Designing a nanobody against a bacterial cupin domain-containing protein

Target sequence: MIPIISAHSAKGAFFKVLATTEKSQVAVMTLEPGEDSGEGDIHTGDQVIYILEGEARVVVKDEEGIARKGDVTVIPAQSPHRIYNNVGATLFFLSFYSSPEY

Starting nanobody, numbered sequentially along the chain: EVQLVESGGGLVQAGGSLRLSCAASGFTLENARVTWYRQAPGKEREWVAAILVKGGTFYADSVKGRFTISRDNSKNTVYLQMNSLKPEDTAVYYCNVRKLDDDQIMLRYWGQGTQVTVSS

Predicted structure:
Amino acid sequence: MIPIISAHSAKGAFFKVLATTEKSQVAVMTLEPGEDSGEGDIHTGDQVIYILEGEARVVVKDEEGIARKGDVTVIPAQSPHRIYNNVGATLFFLSFYSSPEY
Amino acid sequence: EVQLVESGGGLVQAGGSLRLSCAASGFTLENARVTWYRQAPGKEREWVAAILVKGGTFYADSVKGRFTISRDNSKNTVYLQMNSLKPEDTAVYYCNVRKLDDDQIMLRYWGQGTQVTVSS
Repeated sequence: MIPIISAHSAKGAFFKVLATTEKSQVAVMTLEPGEDSGEGDIHTGDQVIYILEGEARVVVKDEEGIARKGDVTVIPAQSPHRIYNNVGATLFFLSFYSSPEY
Repeated sequence: EVQLVESGGGLVQAGGSLRLSCAASGFTLENARVTWYRQAPGKEREWVAAILVKGGTFYADSVKGRFTISRDNSKNTVYLQMNSLKPEDTAVYYCNVRKLDDDQIMLRYWGQGTQVTVSS
């Protein structure tokens, strides 16, 4: 059976894992205005972020950018990073980890 | 009820060794991602080492080859073995736990820190 999972059903949780395989992990994150992803982290693999709703300030090493609904960004392996919601609307995004981190 | 406590810090001469412990009560460290961070006075908190849910480990370049992270599930404890210590390793060391609950929602815990001081 092919798992088909509603990402939007998990909106509201800070971080919820939707699926994990040997090679992949998919999760969603919800950040309310003024919240962020937590203490800066470094992952062993790549992380792909797709913005489902709202606007993210994405900080990777010493660089930053703004990602909005429909935008994709890739955080390369072993890169210090942190995601912020600095606007007045809920930020909701999907993360794909190229191998499981959690 | 839930507690995460670091210990094993202290004063050590350069070239020496220390073993830090991160012990959990009220929840298990089995199947948790455990990360050590450190913070020197006036500096930002720095990522040091992590042990993944399935036991894989990885390290910041500045400590690779000198530090080893490990987990002992029977004692519900994660260790950071620190060898060949340098004055630059002087910091408060913090243990951070990220663990999924039964609903696959992340729980996050921090300890209070343990001081490591490396004299030249």

All structures and binding effects here come from computation, not from measurement.

The first trial makes L100M + R108W in the starting binder's CDR3 loop, where Leu100 rests against target Val17 and Tyr102, and Arg108 against target Phe14. Does the pair improve binding, or is it a liability? Prediction: it is a serious liability. Met100 touches target Phe15 and Val17, and Trp108 adds target Gly38, but binder positions 98 and 100 both lose target Tyr102, which may outweigh the gains.

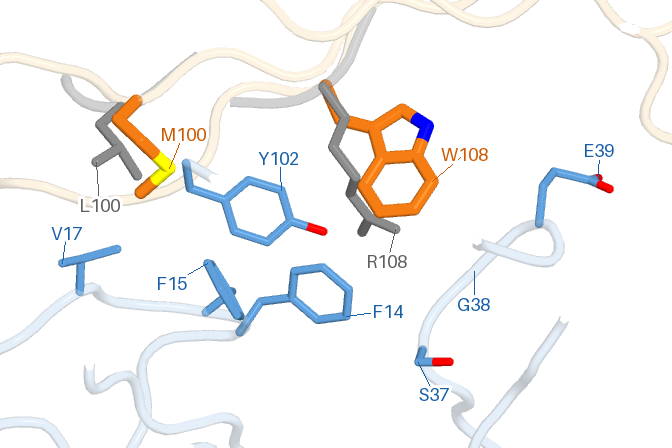
L100M + R108W near target Phe14, Phe15, Val17 and Tyr102, with old side chains gray, new ones orange and target residues blue. Only one of the repeated predictions is pictured each time, with dashes for its possible hydrogen bonds; some don't hold up in repeat predictions, and the text doesn't count them.

The start remains the current lead for R98E + Q104L + M106Y, all in CDR3. Binder Arg98 forms a salt bridge with target Asp41, while Gln104 and Met106 pair backbone to backbone with target Val17 and Phe15. Does this variant show enhanced affinity? Prediction: no, greatly diminished. No reliable binding pose emerges. Placing a glutamate beside the target's aspartate is a plausible cause, though the mutations are not separated.

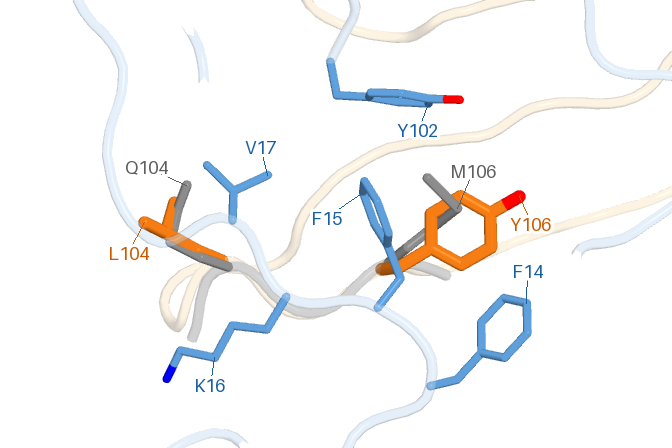
Q104L + M106Y near target Phe15, Val17 and Tyr102.

L100I + Q104T + R108D changes the binder's Leu100 and Gln104, which both touch target Val17, and Arg108, which lies on target Phe14. Does this variant retain less affinity than the current lead? Prediction: yes, far less. Its placement is too uncertain to read contacts from, so the cause stays open.

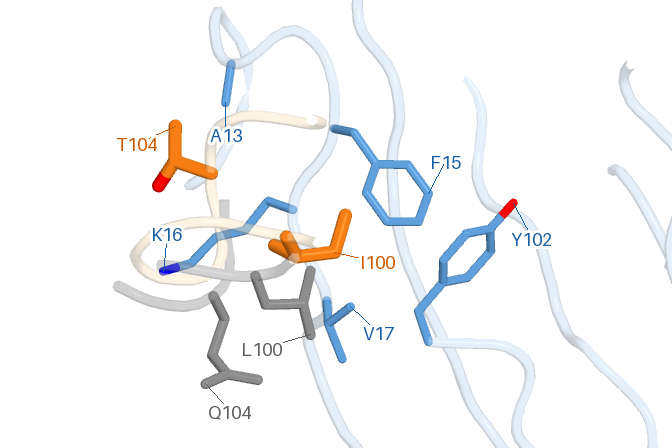
L100I + Q104T near target Phe15, Val17 and Tyr102.

In R33M + I105L, the binder's CDR1 Arg33 is replaced. It salt-bridges target Asp41 and Glu101, hydrogen-bonds to the Ile42 backbone and touches Tyr102. Binder Ile105 contacts target Ala13 and Lys16. Is the pair a help or a liability? Prediction: a liability. Met33 only grazes the target, Leu105 loses Ala13, and binder Trp47 loses its hydrogen bond to target Asp41. Small gains elsewhere apparently cannot replace those polar contacts.

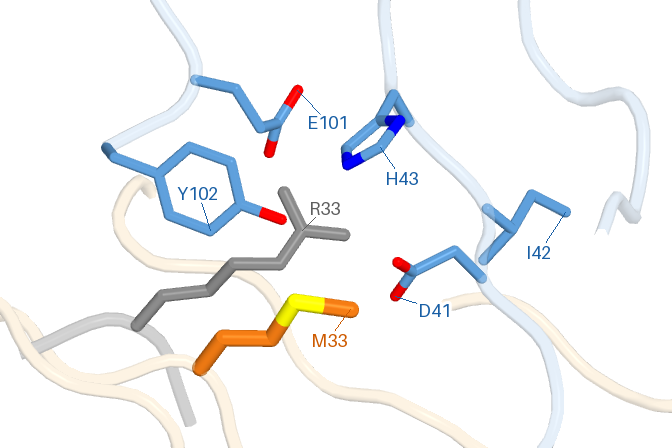
R33M near target Asp41, Ile42, Glu101 and Tyr102.

Q104G removes a binder side chain that lies against target Val17, at a position also hydrogen-bonded to it through the backbone. Is affinity enhanced? Prediction: no, diminished. The backbone bond survives but the packing goes. The side chain therefore seems to contribute, and glycine may also loosen the loop.

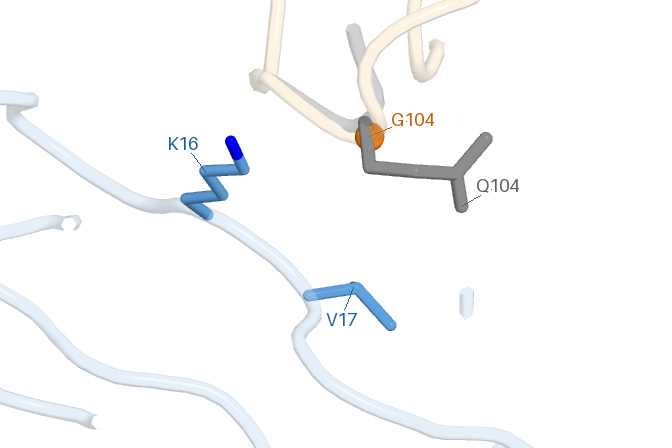
Q104G beside target Lys16 and Val17.

R98G + D103P alters binder Arg98, which meets target Asp41 and Tyr102, and binder Asp103, which just brushes target Lys16. Does the variant retain less affinity? Prediction: yes, much less. The complex cannot be modelled with confidence. Glycine cannot make the salt bridge and proline restricts the backbone, so either could be responsible.

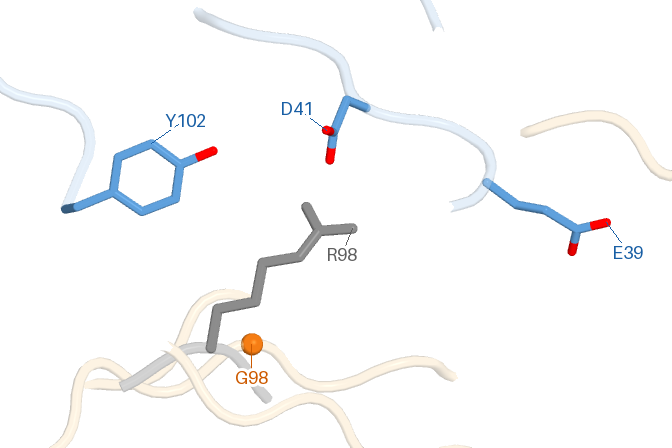
R98G near target Glu39, Asp41 and Tyr102.

R33M + R98A replaces both binder arginines that pair with target Asp41 and touch Tyr102. Does this improve binding, or is it a liability? Prediction: it is a major liability. Met33 hardly reaches the target, Ala98 makes no lasting contact, and binder Trp47 again loses its bond to Asp41. This acidic patch is probably left without adequate partners.

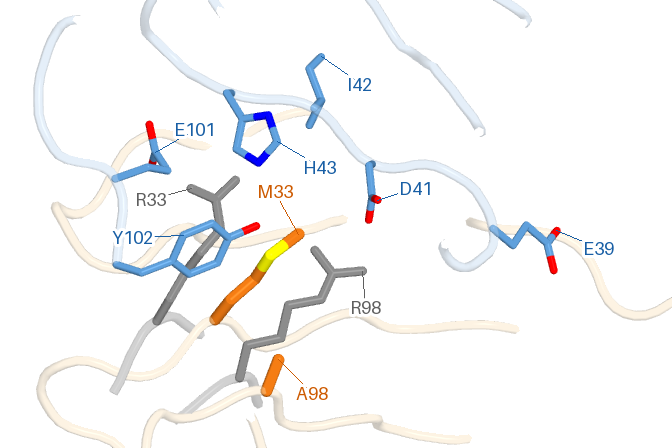
R33M + R98A near target Glu39, Asp41, Ile42 and Tyr102.

R33F + F58L + R108N changes binder Arg33 at the acidic patch, CDR2 Phe58 on target Ile42, His43 and Thr44, and Arg108 on target Phe14. Does the variant show enhanced affinity over the current lead? Prediction: no, diminished. Phe33 keeps only target Tyr102, Leu58 shifts to target Thr44 and Gln78, and Asn108 disengages. Each site gives something up, so the cost may be shared.

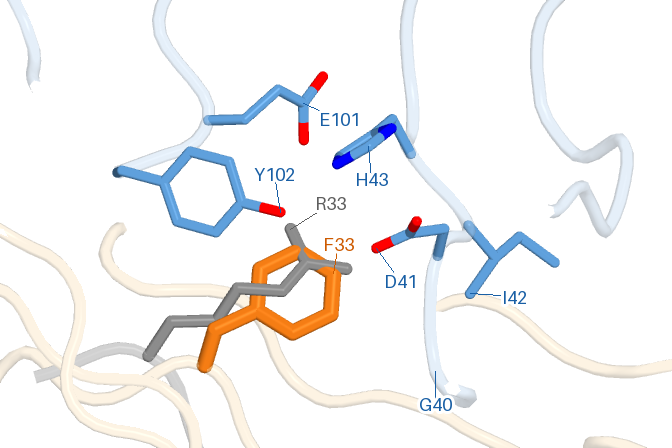
R33F near target Asp41, Ile42, Glu101 and Tyr102.

R98K changes only the binder arginine that salt-bridges target Asp41 and leans on Tyr102. Does the variant retain less affinity? Prediction: no, it holds more. Lys98 keeps the same contacts, so they do not explain the gain, although its slimmer charged tip may fit more easily. This variant becomes the current lead.

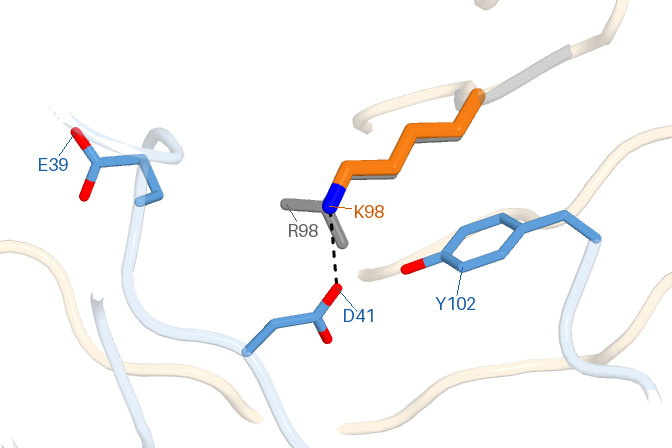
R98K near target Glu39, Asp41 and Tyr102.

F58H + D103E + I105V comes next. Binder Phe58 covers target Ile42, His43 and Thr44, while Asp103 grazes target Lys16 and Ile105 rests on it. Does the set improve binding, or is it a liability? Prediction: it improves binding. His58 keeps a ring against His43 and Thr44 and adds a hydrogen bond to the Ile42 backbone. Val105 touches target Ala13 as well as Lys16, and Glu103 remains marginal. The new bond is a plausible contributor but is not tested alone. All three mutations are carried forward.

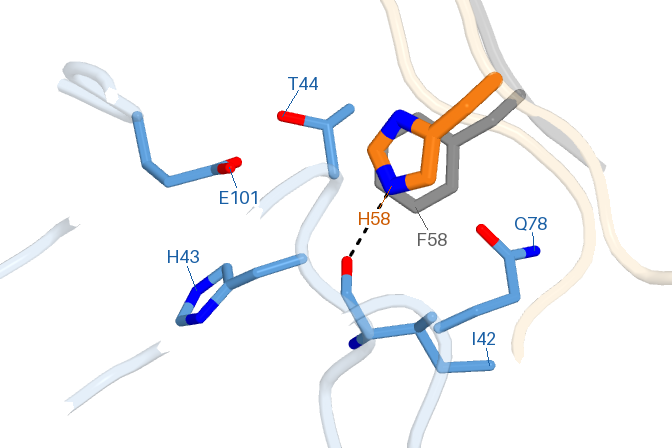
F58H near target Ile42, His43 and Thr44.

L100V + R108I puts branched hydrophobic residues where binder Leu100 touches target Val17 and Arg108 touches target Phe14. Is affinity enhanced over the current lead? Prediction: no, diminished. Both contacts persist, and Val100 also reaches target Tyr102, but binder His58 loses its bond to target Ile42. A subtle shift in the overall fit may be the cause.

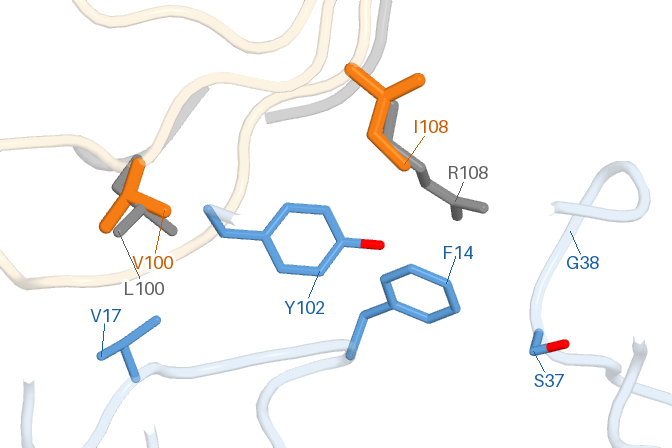
L100V + R108I near target Phe14, Val17 and Tyr102.

E30S + Y59W changes binder Glu30 in CDR1, which has no regular contact with the target, and Tyr59 in CDR2, which has a backbone hydrogen bond with target Gln78. Does the variant retain less affinity? Prediction: no, it holds more. The contacts are unchanged and offer no explanation, though shedding a negative charge might suit an acidic site. Both mutations join the current lead.

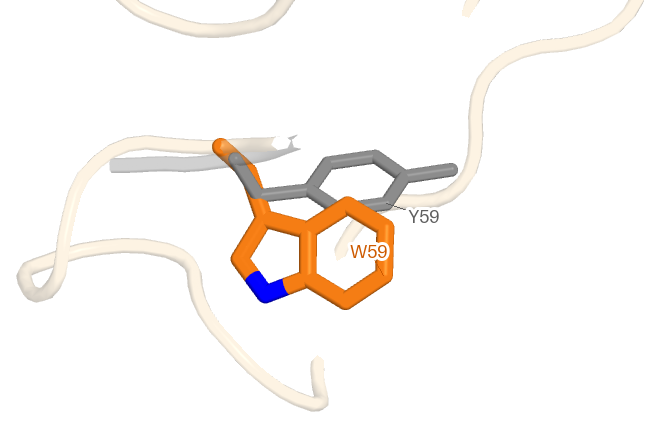
Y59W, with no target residue near enough to be drawn.

M106F + R108V returns to CDR3. Binder Met106 pairs with the backbone of target Phe15 and packs against Phe15 and Tyr102, while Arg108 lies on target Phe14. Is the pair a help or a liability? Prediction: a large liability. Phe106 keeps the methionine's contacts and adds Phe14, but Val108 loses touch. Binder Lys98 also leaves target Tyr102, and binder Leu52 leaves target Thr44. The rigid ring may displace its neighbors, or the shorter residue at 108 may be the problem.

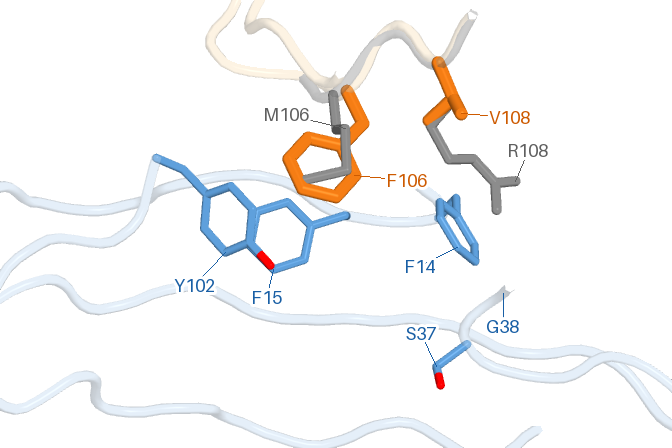
M106F + R108V near target Phe14, Phe15 and Tyr102.

R33I + K98H + V105Y replaces binder Arg33 and Lys98, the charged partners of target Asp41, and Val105, which touches target Ala13 and Lys16. Does the variant show enhanced affinity? Prediction: no, sharply diminished. Tyr105 keeps the valine's contacts, and Ile33 and His98 still reach target Tyr102. Neither engages Asp41, however, and binder Trp47 lets go of it too. Histidine is shorter than lysine and mostly uncharged, so it is probably a poor substitute.

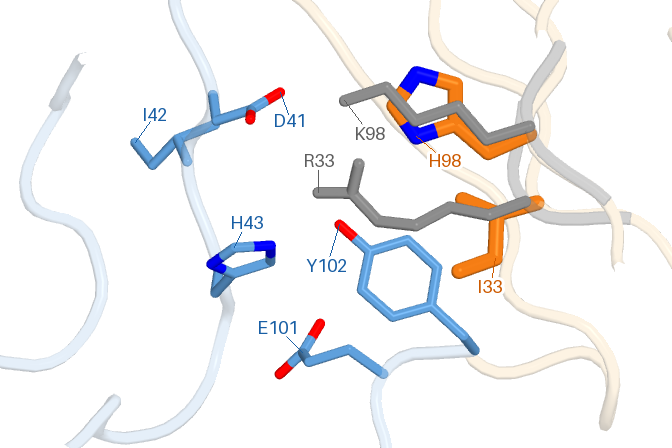
R33I + K98H near target Asp41, Glu101 and Tyr102.

R33Y + L52I changes binder Arg33, with its salt bridges and its bond to the target Ile42 backbone, and CDR2 Leu52, which sits on target Thr44 and Glu101. Does the variant retain less affinity? Prediction: no, it retains about the same. Tyr33 gives up the salt bridges but keeps the Ile42 bond and packs against target His43, Glu101 and Tyr102. Ile52 keeps the leucine's contacts, and binder Val53 gains a backbone bond with Glu101. These contacts may compensate for the missing charge. The current lead stays as it is.

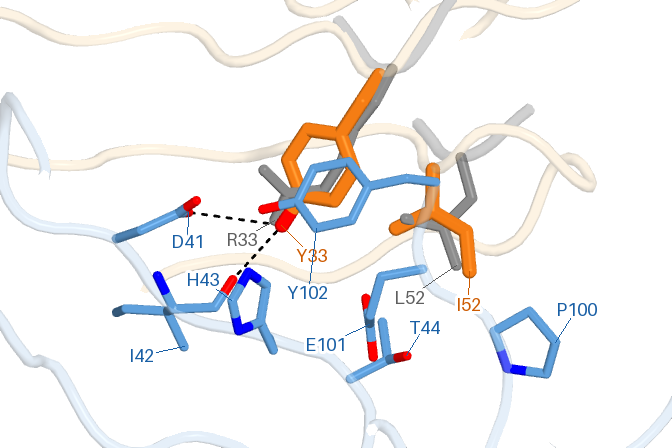
R33Y + L52I near target Asp41, Ile42, His43, Thr44, Glu101 and Tyr102.

R33N alone puts a short polar residue in place of the binder arginine linking target Asp41, Ile42, Glu101 and Tyr102. Does it improve binding, or is it a liability? Prediction: it is a severe liability. Asn33 only skims Glu101 and Tyr102, and binder Trp47 loses hold of Asp41. Polarity seems insufficient without the length to reach the target.

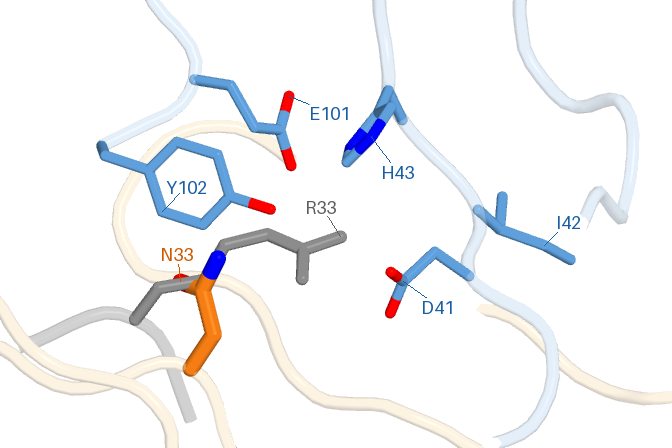
R33N near target Asp41, Ile42, Glu101 and Tyr102.

L52M + V53L + L100Y changes binder Leu52 on target Thr44 and Glu101, Val53 on target Tyr102, and Leu100 on target Val17. Is affinity enhanced over the current lead? Prediction: no, greatly diminished. The binder adopts another pose, in which Met52 brushes target Glu39, Tyr100 brushes target Tyr102 and Leu53 has no stable partner. The longer side chains may not fit the original arrangement.

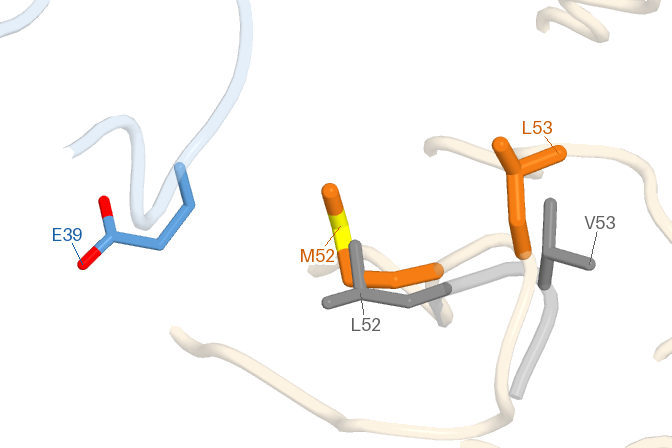
L52M + V53L near target Glu39, with the earlier binder superimposed on the variant's pose.

K98G + E103D changes binder Lys98, which meets target Asp41 and Tyr102, and Glu103, which lightly touches target Lys16. Does the variant retain less affinity? Prediction: yes, far less. Gly98 makes no steady contact, while Asp103 is as marginal as the glutamate. Since earlier leads tolerate Asp103, losing the lysine is the likelier cause.

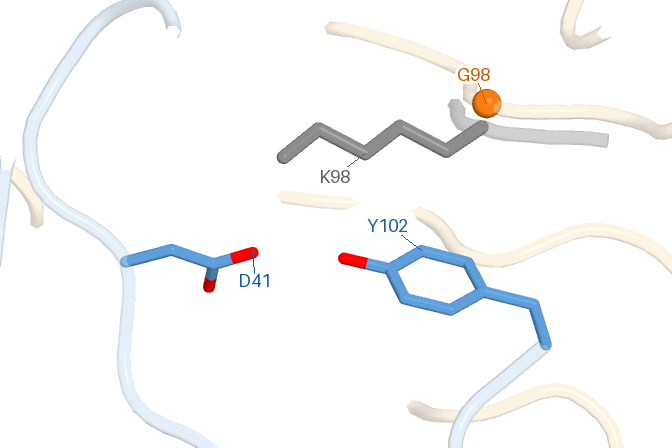
K98G near target Asp41 and Tyr102.

The best design overall carries E30S + F58H + Y59W + R98K + D103E + I105V. It is predicted to bind far better than the start, and its interface is modelled with confidence.

Final sequence: EVQLVESGGGLVQAGGSLRLSCAASGFTLSNARVTWYRQAPGKEREWVAAILVKGGTHWADSVKGRFTISRDNSKNTVYLQMNSLKPEDTAVYYCNVKKLDDEQVMLRYWGQGTQVTVSS

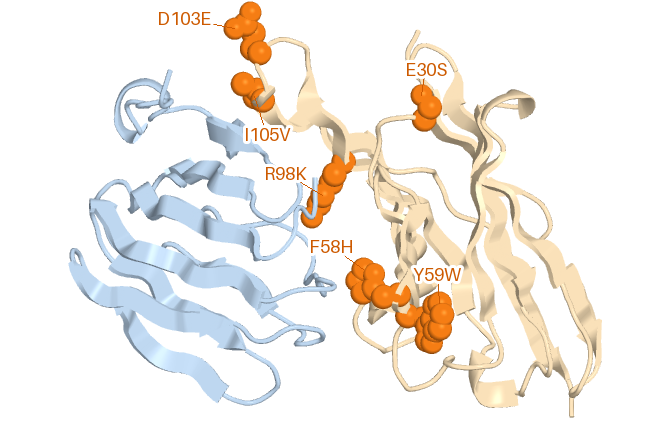
The final complex, with the target pale blue, the binder pale orange and side chains that differ from the start shown as orange spheres.

For this target, the predictions favor a binder that satisfies the acidic loop around Asp41. Binder position 98 does best with a long, positive side chain, and lysine outperforms arginine. Position 33 appears to need both reach and a hydrogen bond donor for the target Ile42 backbone: arginine serves, and tyrosine is comparable alongside L52I. Histidine at binder position 58 bonds to the same target residue. In the binder's framework, Trp47 holds target Asp41, while Tyr37, Arg45 and Trp110 surround target Glu39.

The predictions also favor keeping CDR3 paired with the target strand from Phe15 to Val17, through the backbones of binder Gln104 and Met106. Around this pairing, the best design has modest hydrophobic side chains at binder positions 52, 53, 100, 105 and 106, and the long Arg108 against target Phe14. They argue against short, neutral or acidic residues at 98, side chains at 33 that cannot bond to Ile42, and glycine at 104. Variants with bulkier residues at 53, 100 or 106, or any replacement at 108, also fare poorly, though those mutations are only tested in combination.